# Designing a minibinder against a Streptomycetaceae cold shock protein

A phenylalanine on a loop was the most distinctive feature of this site, offering a broad, flat ring to an approaching helix. Near it lay another phenylalanine and a short run of acidic residues, with a tryptophan farther along the surface. The target was a CspA-family cold shock protein from Streptomycetaceae, possibly a single domain of the full protein, and the binder was a helical miniprotein of 94 residues. None of the binders was made or assayed, so all structures and binding effects here are computed predictions.

Target sequence: MPERGVVRFWHDDEGWGVIDSPSAPGGCWAGFAAIEMPGFAKLHEGQQVWVTIGDGPQDGYDYLAERITLDIP

Starting binder: SKEEDEKQLDIGVKRARAFIKRLLRDYSDKVPRISFPDLDEDSSIEDLEEVLEKLEWYEKNYGEELPEHMRNDLKAIMDILKVLIEIKKKLEAQ

Modelled complex:
């Protein structure tokens, strides 16, 4: 189920970042492929999103984003 | 616009390079090590097509060996490369 998250940082040149969300202690690794957005999808630090959290690991994060939307799915 | 196209080319190439590095760093025991051209904004259409073909080969033959997020990233990078090839063709026609 999607939950509210806030983007901690985004590495646009690499196409990934981290989302802070209650179900992802330590942060949720987020790749651009999980973002439901047209074009070259990207996020910005402080941006509020809806995230569906799955299990990692990736880059030392225990959780990853399975799907990210800007509006309630 | 030409400026937006050049920015997309820059970002897309950087994402492709970063993904290939992550794939070979984290999954070198799941996919064979093959050589890739070094990519930058000045890469030829031929080099972009070579990378795309190699990534398509990985997805077809080894995609099921990868975690789902990596397989999805692989497919997304293949789509990015298709867009970059079209941008490069457009810019060269001007």
């Amino acid at each position: 189920m999607p939950e509210r998250g806030v983007v901690r940082f985004w590495h646009d040149d690499e196409g990934w970042g981290v989302i802070d969300s209650p179900s992802a202690p330590g942060g949720c690794w987020a790749g651009f492929a999980a973002i439901e957005m047209p074009g070259f999808a990207k996020l910005h630090e402080g941006q509020q999103v809806w995230v569906t959290i799955g299990d990692g690991p990736q880059d030392g994060y225990d959780y990853l984003a399975e799907r990210i939307t800007l509006d309630i799915p | 616009s030409k400026e937006e196209d050049e920015k997309q080319l820059d970002i897309g190439v950087k994402r492709a390079r970063a993904f290939i590095k992550r794939l070979l760093r984290d999954y070198s025991d799941k996919v064979p090590r093959i050589s890739f051209p070094d990519l930058d904004e000045d890469s030829s259409i031929e080099d972009l097509e070579e990378v795309l073909e190699k990534l398509e080969w990985y997805e077809k033959n080894y995609g099921e060996e990868l975690p789902e997020h990596m397989r999805n990233d692989l497919k997304a990078i293949m789509d990015i490369l298709k867009v970059l090839i079209e941008i490069k063709k457009k810019l060269e026609a001007q």

The binder met the target with helices 1 and 3. Helix 1 ran from the target's loop phenylalanine, F40, past its acidic D12, D13 and E14, toward its W29, Q58 and D59. Helix 3 reached from the target's W29 and L64 across F32 to F40. Each mutant was built on the current lead, initially the starting design, and compared with it.

## The two contact helices

The first mutant combined Q8L, A18V, H69Y and M70Y. Binder Q8 had rested on target F40, and A18 on target E14. Binder H69 had lain against the target's W29 and L64 and hydrogen-bonded to its Q58, which binder M70 only grazed. The set was predicted to diminish binding greatly. No reliable bound arrangement emerged, and the loss could not be assigned to any one replacement.

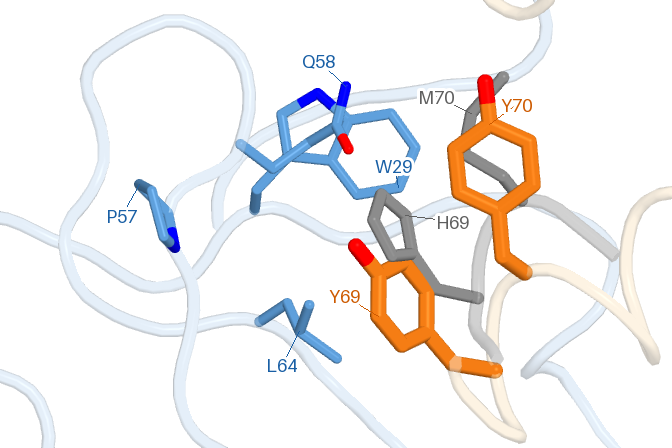
Binder H69Y and M70Y near target W29, P57, Q58 and L64, with old side chains in gray, new ones in orange and target residues in blue. Throughout, dashed lines are the polar contacts of just the one model drawn; the description keeps to bonds found in a majority of the models.

R15S came next, on its own. Binder R15 had formed a salt bridge with target D12, hydrogen bonds to the backbone of target D12 and A41, and a backbone-to-backbone bond with target D13. It had also leaned on the target's E14, G15 and F32. Serine was predicted to be very harmful, and the binder could no longer be placed with confidence. Arginine carries a positive, hydrogen-bonding group at the end of a long arm, and serine presumably lacked both the reach and the charge to replace it.

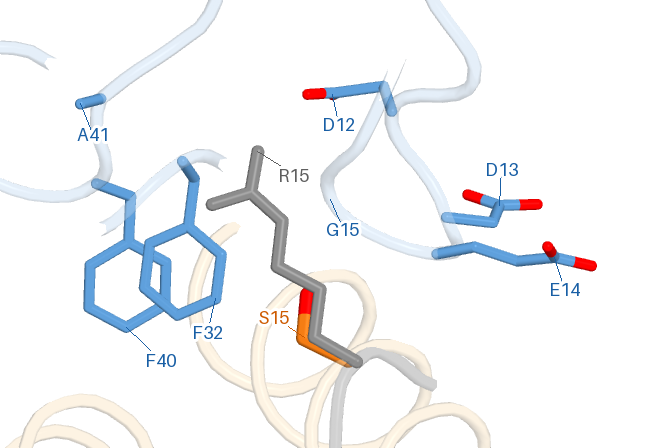
Binder R15S, overlaid on the earlier design's pose, with target D12, D13, E14, G15, F32, F40 and A41.

A76F put an aromatic ring where the binder's alanine had sat against target F32. Predicted binding diminished sharply. The new phenylalanine touched target F32 and A33, but binder I80 lost contact with F32 and binder R15 no longer packed on target E14. The ring had probably acted as a wedge, making its own contacts at the expense of the surrounding fit.

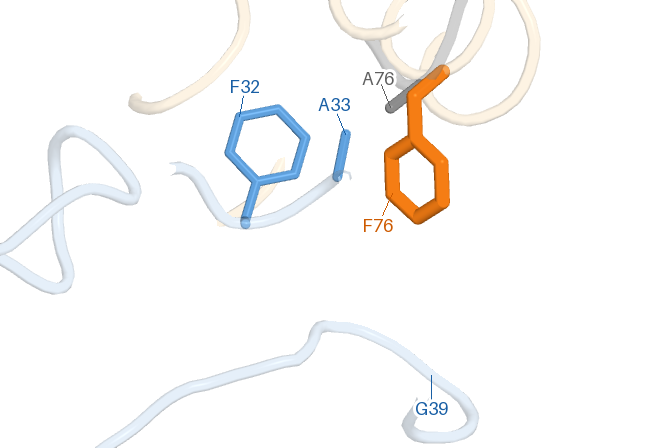
Binder A76F beside target F32, A33 and G39.

## The W29, Q58 and L64 patch

Another mutant carried G12Q, K14S, Y27I and H69F. Binder G12 had just brushed target F40, K14 had packed and formed a salt bridge with target D13, and Y27 had grazed target Q58. Binder H69 had supplied its packing on target W29 and L64 and its hydrogen bond to Q58. Together the replacements were predicted to be harmful.

Binder F69 lay against the target's W29, Q58 and L64 but could not form the hydrogen bond. Binder S14 traded the salt bridge for a bond to the backbone of target D13, and I27 made no lasting contact. Binder Q12 and R15 now packed on target F40, while I80 came off it. Either the lost polar interactions or this rearrangement could have been responsible.

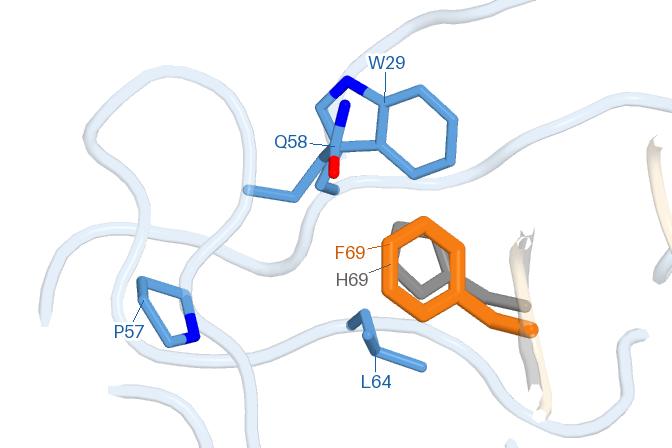
Binder H69F with target W29, P57, Q58 and L64.

K14N, Y27T, H69Y and I77F were then tried together. The first three changed the same binder residues, which had met target D13, Q58 and the patch around W29, while binder I77 had rested on target F32. The combination was predicted to diminish binding severely and gave no trustworthy model of the complex. Both mutants with tyrosine at binder position 69 had now behaved this way, although neither isolated it.

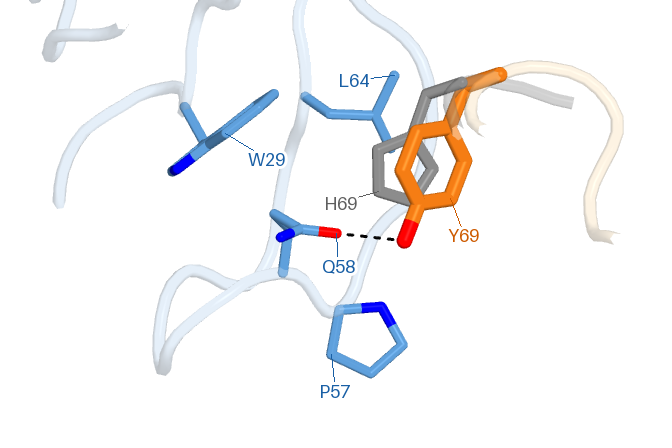
Binder H69Y alongside target W29, P57, Q58 and L64.

H69V changed only the binder histidine that had bridged target W29, Q58 and L64. It was predicted to be highly harmful. Valine kept contact with target L64 and picked up E66, but lost W29 and the hydrogen bond to Q58. The patch seemed to suit a compact, flat ring with a polar edge, which a short, branched side chain could not imitate.

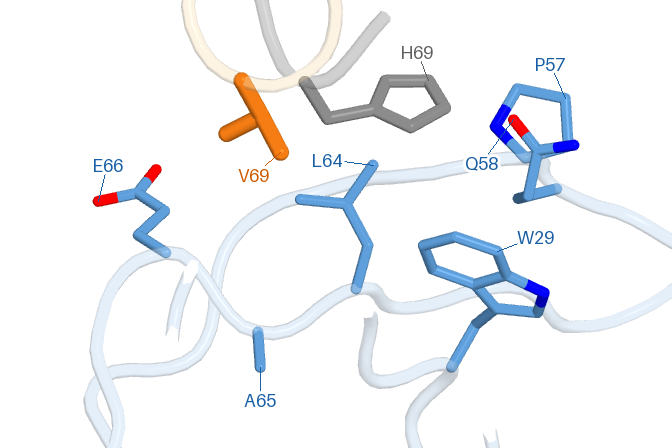
Binder H69V with target W29, P57, Q58, L64, A65 and E66.

## The acidic loop and F40

The next mutant joined R15L, D26E, Y27F and I80V. Binder R15 had held the target's acidic loop and A41. Binder D26 had hydrogen-bonded to target Q58 close to the like-charged target D59, Y27 had skimmed Q58, and I80 had spanned target F32 and F40. These replacements were predicted to diminish binding.

Binder E26 and V80 kept their predecessors' contacts, and F27 had no persistent partner. Binder L15 packed on target F32 and F40 but made none of arginine's polar interactions. That was the likeliest cost, with the nonpolar packing perhaps offering some compensation, though the accompanying changes left this uncertain.

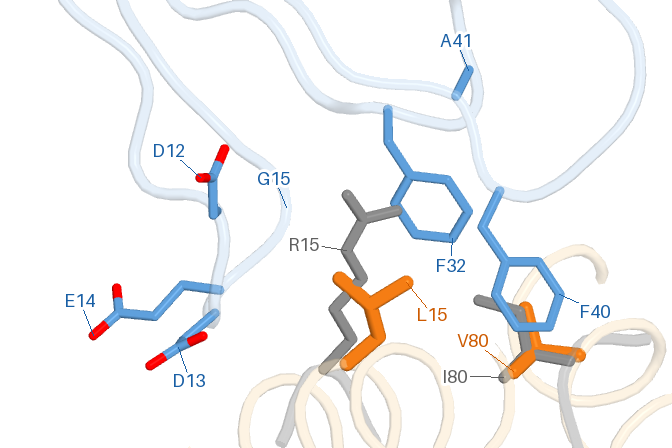
Binder R15L and I80V with target D12, D13, E14, G15, F32, F40 and A41.

R15N placed an amide at the binder position that had linked target D12, D13 and A41. This too was predicted to be very harmful, and no convincing pose was found. Asparagine can donate hydrogen bonds, but it is short and neutral, so polarity alone appeared insufficient.

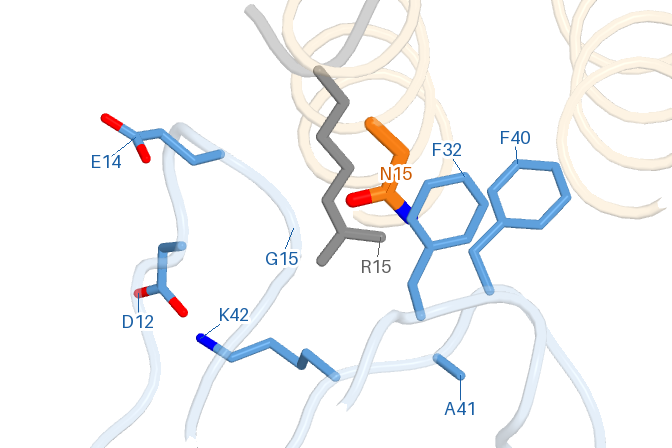
Binder R15N among target D12, E14, G15, F32, F40, A41 and K42.

With A18D, a carboxylate took the place of the binder methyl group that had touched target E14. Binding was predicted to diminish steeply, and the binder's position became uncertain. A negative charge beside the target's acidic loop would probably be repelled, and desolvating it in a close contact would add to the cost.

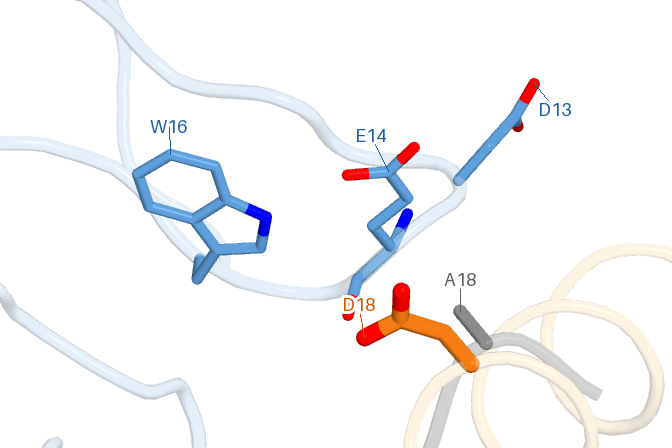
Binder A18D next to target D13, E14 and W16.

G12Y added a large side chain where the binder's glycine had only brushed target F40. The replacement was predicted to be strongly harmful. Tyrosine did pack on F40, as did binder R15, but binder I80 lost its contact with that ring. The same shift had appeared in the mutant containing G12Q, suggesting that a side chain here competed with helix 3 for F40.

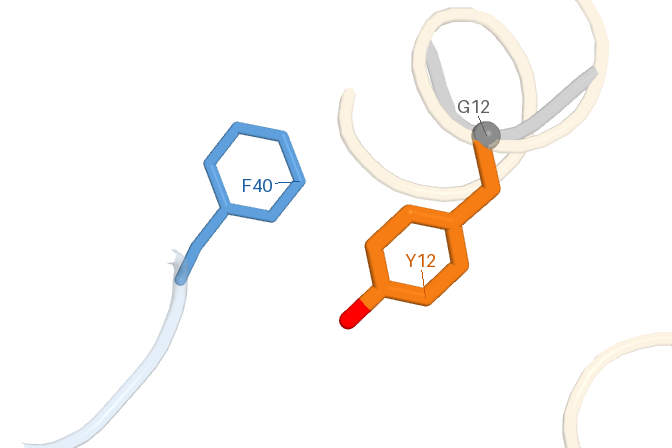
Binder G12Y against target F40.

## The F32 face and the edges of the site

K14L, R25M, A76V and I80K made up the following mutant. Binder K14 and R25 had formed salt bridges with target D13 and D59, respectively. Binder A76 had touched target F32, and I80 both F32 and F40. The set was predicted to diminish binding drastically, with no dependable complex to inspect. It had removed salt bridges, added bulk by F32 and put a charge against aromatic rings, any of which might have mattered.

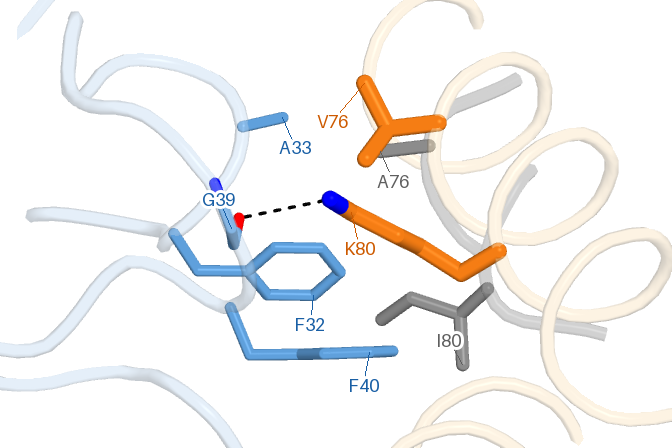
Binder A76V and I80K with target F32, A33, G39 and F40.

R22Y, Y27F, N72A and A76W followed. Binder R22 had lain on target W29 and A76 on target F32, while Y27 and N72 had made only glancing contact with target Q58 and A33, respectively. The predicted effect was very harmful, and the binding mode was left unresolved. Crowding by tryptophan would have matched the result for A76F, but it was not tested alone.

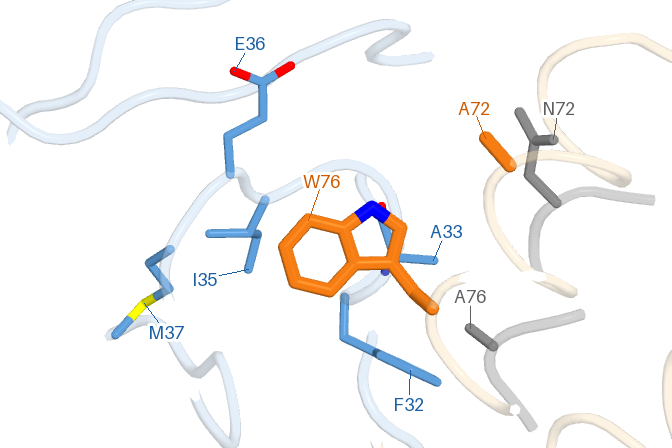
Binder A76W and N72A near target F32, A33, I35, E36 and M37.

S28G altered a residue in binder helix 1 that had no regular contact with the target. It was predicted to boost binding, and this mutant became the current lead. Glycine made no steady contact either, and binder D26 lost its hydrogen bond to target Q58. The contacts did not explain the gain, though glycine might have let the nearby backbone settle differently.

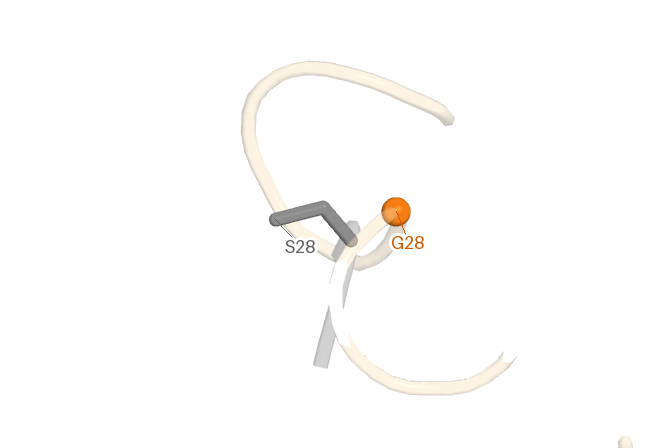
Binder S28G, with no target residue close enough to be drawn.

On that lead came Q8L, E59D, E68R and A76G. Binder Q8 had packed on target F40 and A76 on target F32, while binder E59, in helix 2, and E68 had no stable target contacts. The combination was predicted to be helpful, and all four replacements were carried forward into the current lead.

Binder L8 still packed on target F40, now with a wholly nonpolar side chain, and binder D59 and R68 remained without steady partners. Binder G76 scarcely met target F32, but binder D73 now packed on that ring and hydrogen-bonded to the backbone of target A33. Binder V83 gained contact with F40, while I11 stopped packing on F40 and R15 on F32. Removing the methyl group may have let helix 3 sit closer, although no single replacement could be credited. Q8L had also been in the first mutant, with the opposite overall result.

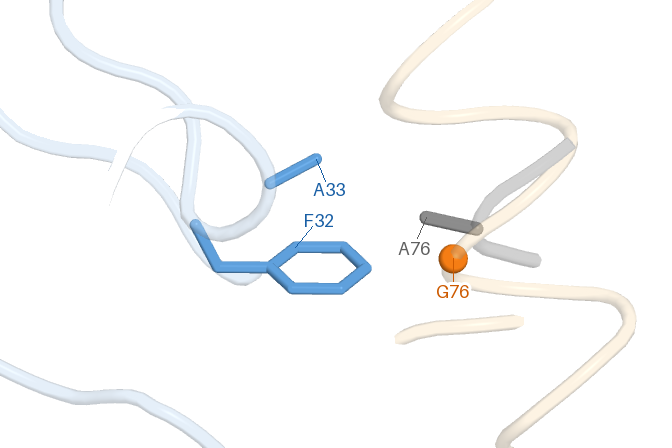
Binder A76G beside target F32 and A33.

## The D12 to G15 segment and the far end of helix 3

K14R, R15M, D26F and L84F were made next. Binder K14 had paired with target D13, and R15 had kept its polar network with target D12, D13 and A41. Binder D26 had sat near target D59, and L84 had packed on target F40. This mutant was predicted to diminish binding greatly.

Binder R14 preserved the salt bridge. Binder M15 kept the backbone bond to target D13 and packed on the target's E14, G15, F32 and F40, but lacked arginine's side-chain bonds. Binder F26 and F84 found no lasting partners. Binder I11 returned to F40, while the binder's R25 lost its salt bridge, D73 its bond to target A33, and V83 its contact with F40. The added packing apparently did not make up for these scattered losses.

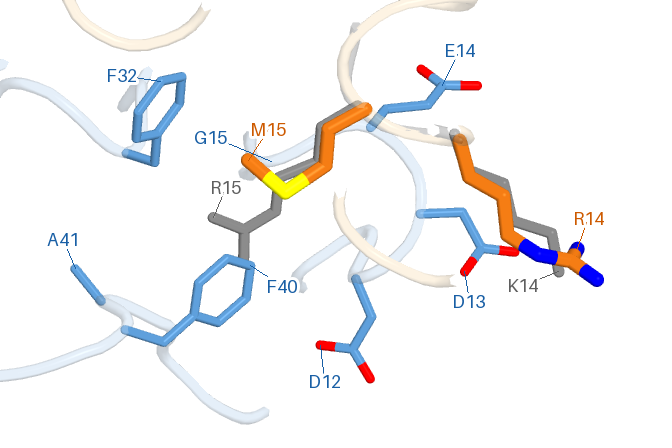
Binder R15M and K14R with target D12, D13, E14, G15, F32, F40 and A41.

I11D, R15K, D73E and L84F were also combined. Binder I11 had lightly touched target D12, D13 and F40, and R15 had bound the acidic loop. Binder D73 had met target F32 and A33, and L84 target F40. The mutant was predicted to be severely harmful and yielded no credible bound structure. Lysine kept the charge but lacked arginine's forked hydrogen-bonding group, and the aspartate at binder position 11 would have approached target acids. Neither explanation could be separated from the other changes.

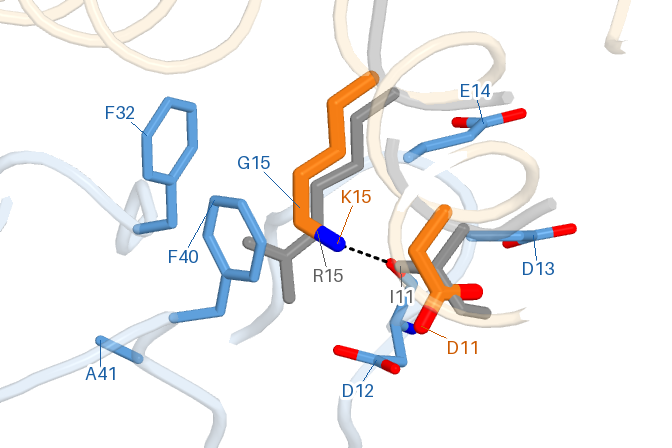
Binder R15K and I11D with target D12, D13, E14, G15, F32, F40 and A41.

## What the target wanted from a binder

The best design carried Q8L, S28G, E59D, E68R and A76G. It was predicted to bind better than the starting design, and its interface was modelled with confidence.

Final binder: SKEEDEKLLDIGVKRARAFIKRLLRDYGDKVPRISFPDLDEDSSIEDLEEVLEKLEWYDKNYGEELPRHMRNDLKGIMDILKVLIEIKKKLEAQ

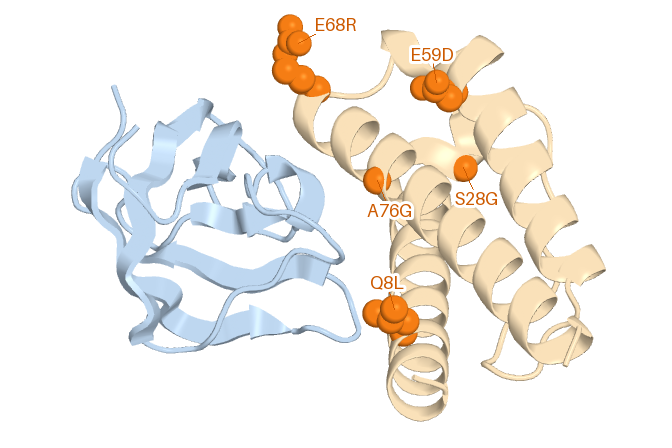
The whole final complex, with the target in pale blue, the binder in pale orange and side chains that differ from the start as orange spheres.

The predictions favored arginine at binder position 15, reaching target D12 and the backbone at D12 and A41. Every mutant that replaced it fared worse, including the two that changed nothing else. They also favored histidine at binder position 69, where a polar ring could lie on target W29 and L64 and bond to Q58. Binder K14 and R25 supplied positive partners for target D13 and D59, and R22 rested on target W29, though these were only ever changed in combinations.

Over the target's phenylalanines, the favored surface was mostly aliphatic: binder I77 and I80 on F32, and L8, I80, V83 and L84 on F40, with D73 adding packing on F32 and a bond to the backbone of target A33. Small residues were preferred at binder positions 12 and 76, and alanine served at 18. Glycine at binder position 28 helped for reasons the contacts did not reveal. The predictions argued against a negative charge facing the acidic loop, against trading the arginine or histidine for short side chains, and against large rings at binder positions 12 and 76, which gained contacts of their own while displacing those of their neighbors.